# A nanobody interface on RuvC

RuvC is a bacterial crossover junction endodeoxyribonuclease, the enzyme that cuts Holliday junctions during recombination. The site studied here was mostly helical, with a short stretch of strand and adjoining loops.

Target sequence: MIILGIDPGSRTTGYGLVSVQGKNIEHVDNGSISPSHTSLPQRLQYIYDALTKLIQEYRPDVMALEEIFVAHNVRSAMVLGHARGVAMLCAVNARLILEEYSAREVKQAVVGFGTASKLQIQQMTKSLLKLPEIAAVDAADALAVALCHGQSQHLKERIKKAGGA

Starting nanobody (VHH): QVQLQESGGGLVQPGGSLRLSCAASGSISDGDIMGWYRQAPGKQREPVAISAADGLALYAEPVKGRFTISRDNAQNKVYLQMNSLKPEDTAVYYCWLYEFFEFQRSWGQGTQVTVSS

Residues are numbered sequentially along each chain, not by an antibody scheme. All structures were modelled, and all binding effects were predicted from those models rather than measured. Each round mutated the reference, meaning the best design up to that point.

## CDR3 and CDR2 along the target's helices

Round 1 changed the binder's Phe103 to Leu in CDR3, giving a predicted hit comparable to the reference. Leucine kept the ring's contacts with the target's Gln151 and Leu155 but lost Gln108, so a smaller hydrophobe apparently sufficed. The mutation was not kept.

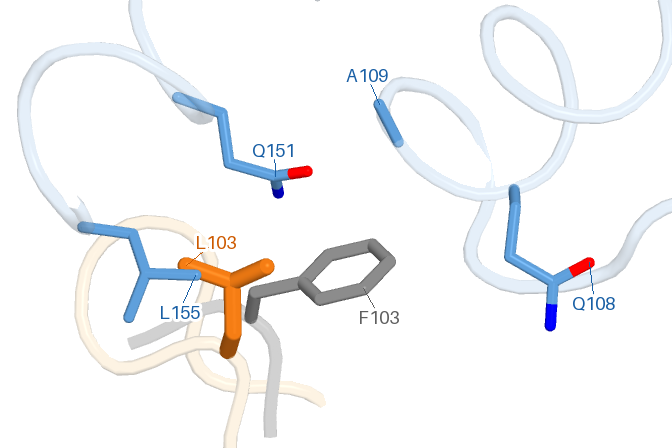
Phe103 to Leu near the target's Gln108, Gln151 and Leu155, with the old side chain gray, the new one orange and target residues blue. Each close-up shows one of several predicted models, with close polar atoms joined by dashes; the text counts only contacts that most of the models share.

Carrying Tyr59 to Phe in CDR2, the round 2 binder was predicted to be no different from the reference. Either ring only grazed the target's Gln120, suggesting that the hydroxyl had little to do. Tyr59 stayed.

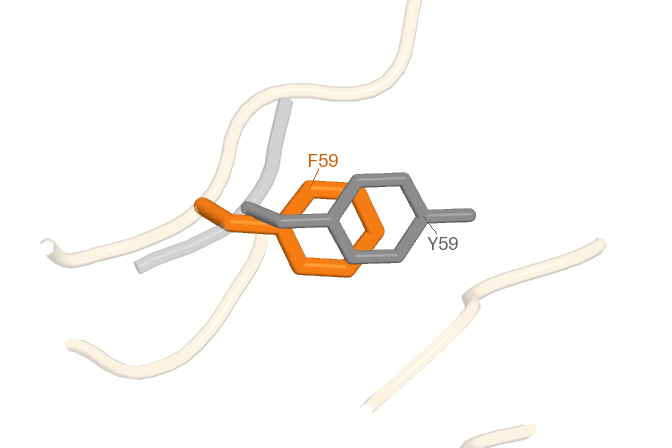
Tyr59 to Phe, with no target residue close enough to be drawn.

Round 3 scored Leu56 to Tyr in CDR2; the computed verdict was inconsequential. Tyrosine held the target's Gln123 but gave up Met124, while the binder's Asp54 gained a salt bridge to the target's Lys126. Gains and losses may have cancelled, and Leu56 stayed.

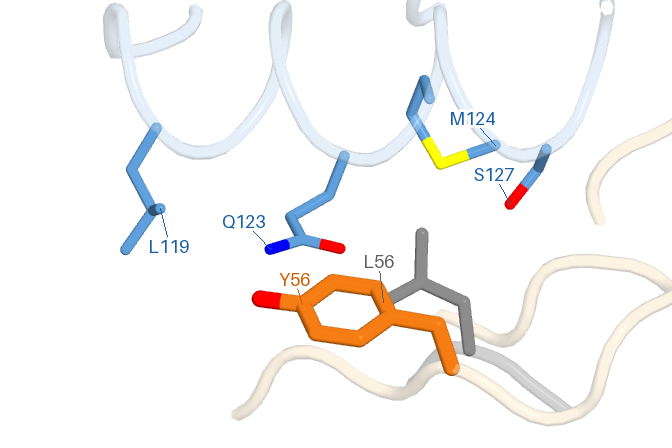
Leu56 to Tyr near the target's Gln123, Met124 and Ser127.

## The target's Lys23 loop and Gln120

With Phe101 to Leu in CDR3, round 4 gave a modelled hit on a par with the reference. Leucine still lay against the target's Lys23 and Ile25, which seemingly made the loss of packing and a backbone hydrogen bond at His154 tolerable. The reference was unchanged.

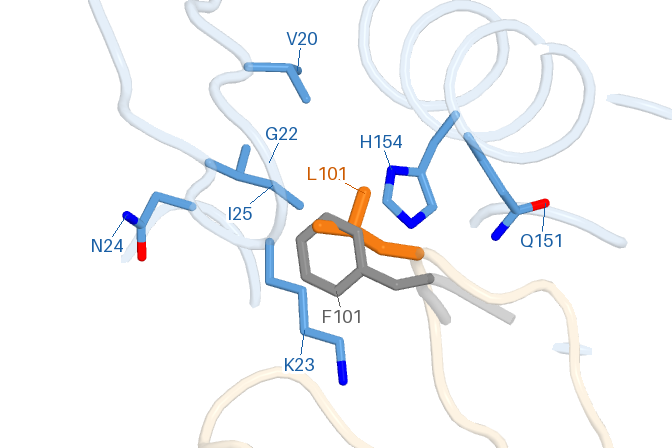
Phe101 to Leu near the target's Lys23, Ile25 and His154.

Carrying Leu58 to Thr in CDR2, the round 5 design was expected to bind more strongly and became the reference. Leucine had simply rested against the target's Gln120, whereas threonine also hydrogen-bonded to it. A short polar side chain plausibly suited that amide, though a new salt bridge from the binder's Asp54 to the target's Lys126 may have helped.

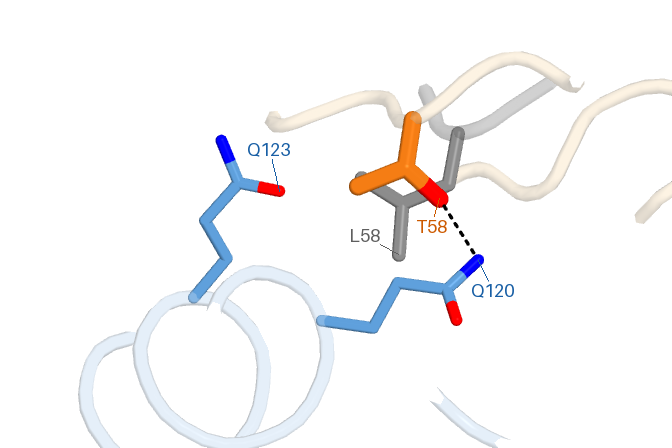
Leu58 to Thr near the target's Gln120 and Gln123.

Round 6 scored Phe101 to Trp; the predicted effect was beneficial, and it was carried forward. In the reference, phenylalanine contacted the target's Lys23 and Ile25. Tryptophan kept both, reached His154 and hydrogen-bonded to the Lys23 backbone. The likely advantage was a broader ring with an NH donor, which both Phe and Leu lack.

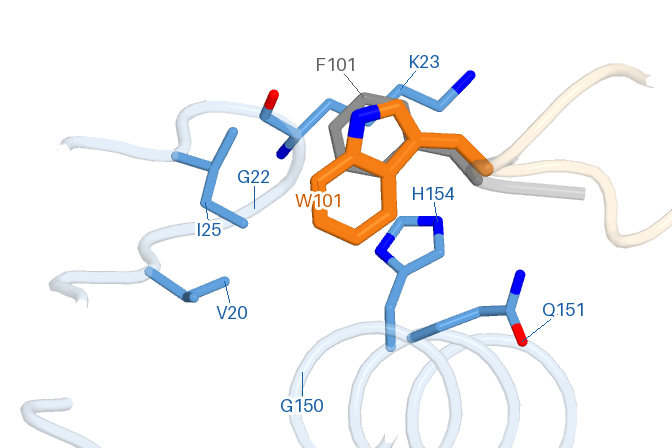
Phe101 to Trp near the target's Lys23, Ile25 and His154.

## CDR1 and CDR2 from the target's Gln123 to Lys130

The round 7 binder, with Asp30 to Thr in CDR1, was a comparable predicted hit. Threonine gave up the salt bridge to the target's Lys130 and only brushed Ser127. The charge pair evidently mattered little, perhaps because water competes for such interactions. Asp30 was retained.

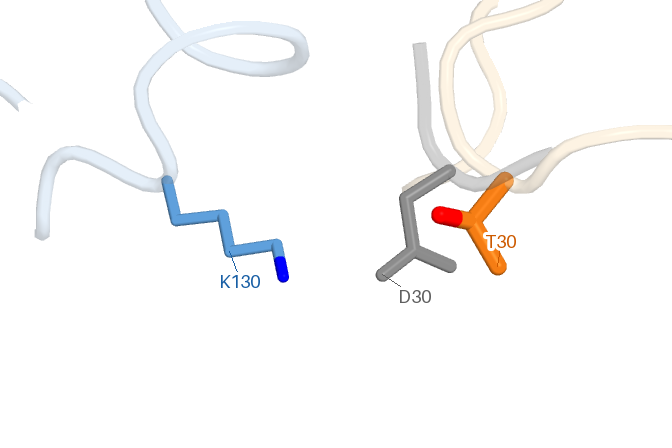
Asp30 to Thr near the target's Lys130.

Carrying Ala52 to Tyr in CDR2, the round 8 design was predicted to bind more weakly and was dropped. Alanine had made only light contact with the target's Met124 and Ser127, while tyrosine pressed against Gln123 and Met124. The ring may have crowded the loop, since the binder's Ala57 lost its backbone hydrogen bond to Gln123 and Leu56 lost the target's Lys126.

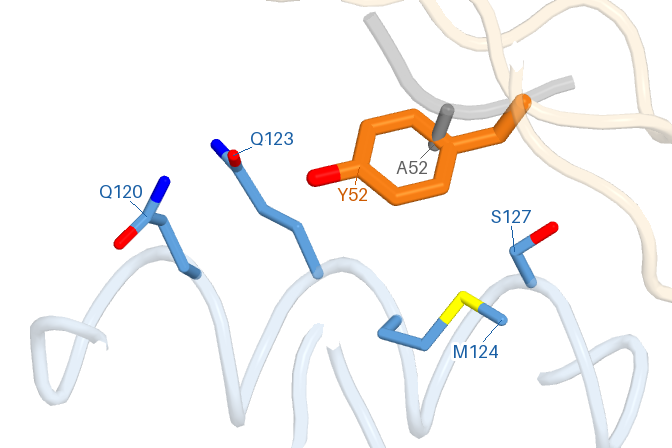
Ala52 to Tyr near the target's Gln123, Met124 and Ser127.

## The CDR3 aromatics and CDR2 position 58

Round 9 scored Tyr98 to Leu in CDR3; the computed verdict was strongly detrimental. Tyrosine had lain against the target's Ala109, Val111 and Gly112, hydrogen-bonding to Gln151 and the backbone of Gln108 and Ala109. Leucine merely skimmed Val110 and Met124, and the binder shifted position, suggesting that tyrosine had anchored it. Tyr98 stayed.

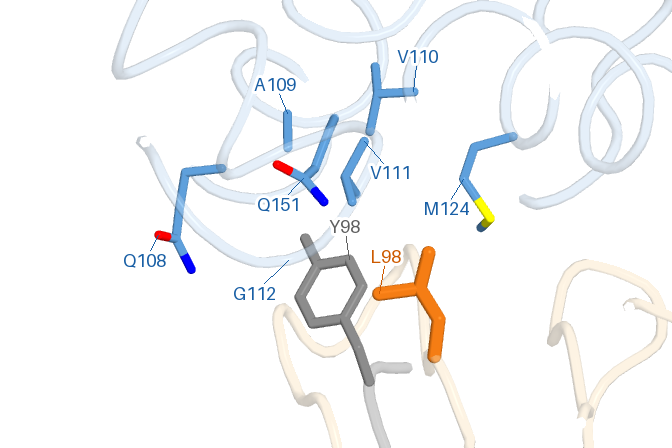
Tyr98 to Leu near the target's Gln108, Ala109, Val111, Gly112 and Gln151.

With Phe100 to Tyr in CDR3, round 10 gave a weaker predicted hit, which was set aside. Phenylalanine had nestled among the target's Ala109, Leu128, Leu147 and Gln151. Tyrosine added hydrogen bonds to the Leu147 and Gln151 backbone but lost packing against Ala109 and Leu147, and the binder's Trp101 lost its bond to the target's Lys23. The hydroxyl may have unseated the ring in this largely nonpolar pocket.

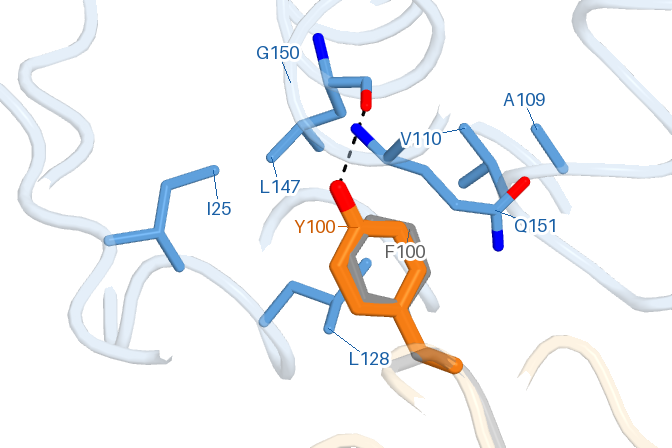
Phe100 to Tyr near the target's Ala109, Leu128, Leu147 and Gln151.

Carrying Tyr98 to Ser, the round 11 design was expected to bind far more weakly and was discarded. Serine kept only a faint contact with the target's Gly112 and none of tyrosine's hydrogen bonds. Together with the leucine result, this implied that the position needed the ring and the hydroxyl it held within reach of the target.

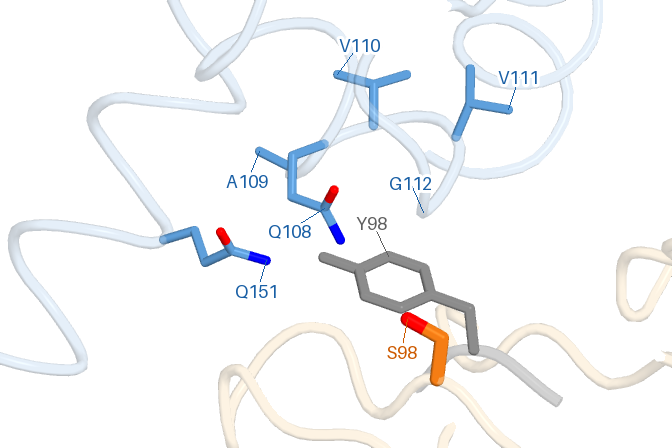
Tyr98 to Ser near the target's Gln108, Ala109, Gly112 and Gln151.

Round 12 scored Thr58 to Gln; the modelled effect was detrimental, so threonine remained. Glutamine hydrogen-bonded to the target's Gln120 and now Gln123, but lost threonine's contact with Leu119, and the binder's Ile50 left the target's Phe113. Hydrogen bonding alone was apparently not enough, and the longer chain may have disturbed nearby packing.

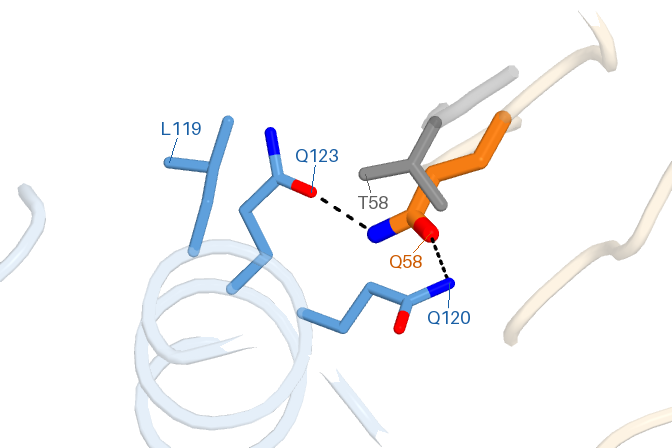
Thr58 to Gln near the target's Leu119, Gln120 and Gln123.

The round 13 binder, with Trp101 to Thr, was a far weaker predicted hit and was not kept. The variant could not be placed reliably on the target, so its contacts were unknown. Threonine was presumably too small to cover the target's Lys23 and Ile25 as Trp, Phe and Leu had.

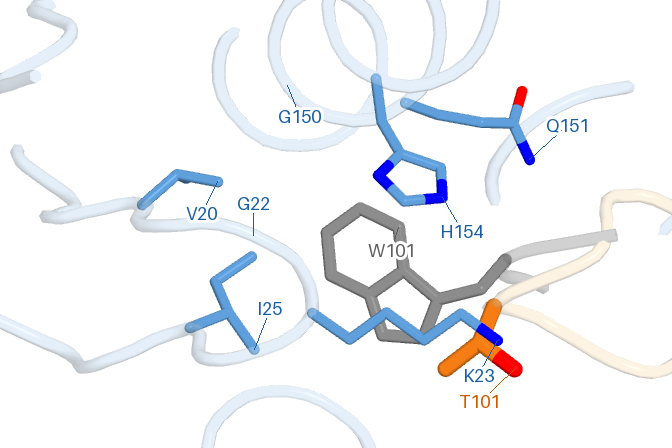
Trp101 to Thr, laid onto the earlier design's pose, near the target's Lys23, Ile25 and His154.

## Around the target's Ser127 and Leu128

Carrying Gly31 to Leu in CDR1, Thr58 to Leu and Phe100 to Trp together, the round 14 design was predicted to bind more strongly and became the reference. Leu31 settled against the target's Leu128, which glycine had hardly reached. Trp100 kept the target's Leu128, Leu147 and Gln151 and replaced packing against Ala109 with a hydrogen bond to its backbone. The restored Leu58 contacted the target's Gln120 and Gln123 but gave up Leu119 and threonine's hydrogen bond. Fuller burial of Leu128 was one plausible benefit, but no mutation could be credited individually.

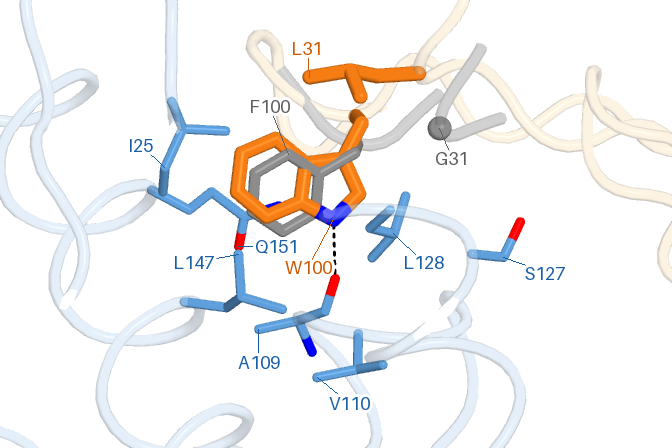
Phe100 to Trp and Gly31 to Leu near the target's Ala109, Leu128, Leu147 and Gln151.

Round 15 scored Asp54 to Ala in CDR2; the computed verdict was strongly detrimental, and Asp54 stayed. Aspartate had hydrogen-bonded to the target's Ser127, which alanine scarcely reached. Although the binder's Ala53 backbone took up a bond to that serine, its Pro47 and Ile50 both lost the target's Phe113. The carboxylate may therefore have helped position this whole face of the binder.

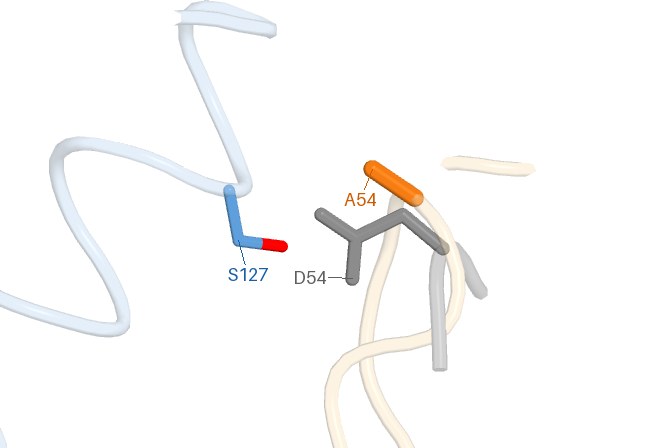
Asp54 to Ala near the target's Ser127.

With Leu56 to Ala, round 16 gave a weaker predicted hit, and leucine was retained. Leucine had spanned the target's Gln123, Met124 and Ser127, whereas alanine made only slight contact with Ser127. Since tyrosine had been tolerated earlier, the position probably needed bulk against this helix.

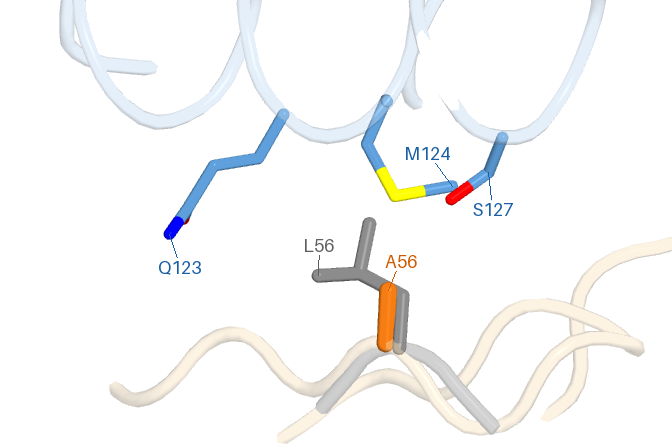
Leu56 to Ala near the target's Gln123, Met124 and Ser127.

## The whole interface

The best design came from round 14 and differed from the start by Gly31 to Leu, Phe100 to Trp and Phe101 to Trp. Its interface was modelled with confidence, and its predicted binding was far better than the start's.

Final sequence: QVQLQESGGGLVQPGGSLRLSCAASGSISDLDIMGWYRQAPGKQREPVAISAADGLALYAEPVKGRFTISRDNAQNKVYLQMNSLKPEDTAVYYCWLYEWWEFQRSWGQGTQVTVSS

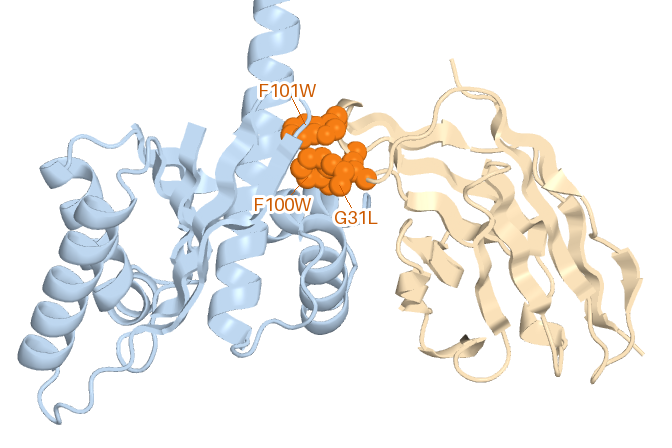
The final complex, with the target pale blue, the binder pale orange and side chains that differ from the start as orange spheres.

The predictions favored an aromatic CDR3: Tyr98 against the target's Gln108 to Gly112, Trp101 over its Lys23, Ile25 and His154, and a large hydrophobic ring at 100 in its Leu128 and Leu147 pocket. Trp100 and Leu31 were supported only as part of a combined change.

In CDR2, they favored Asp54 at the target's Ser127, a bulky side chain at 56 and a small one at 52. At 58, threonine beat leucine as a single change, though the best design carried leucine. Binder positions 30, 59 and 103 each tolerated the substitution tried.

The predictions argued most strongly against Leu or Ser at 98, Thr at 101 and Ala at 54. They also disfavored Ala at 56, Tyr at 52 or 100 and Gln at 58, the last two despite added hydrogen bonds to the target.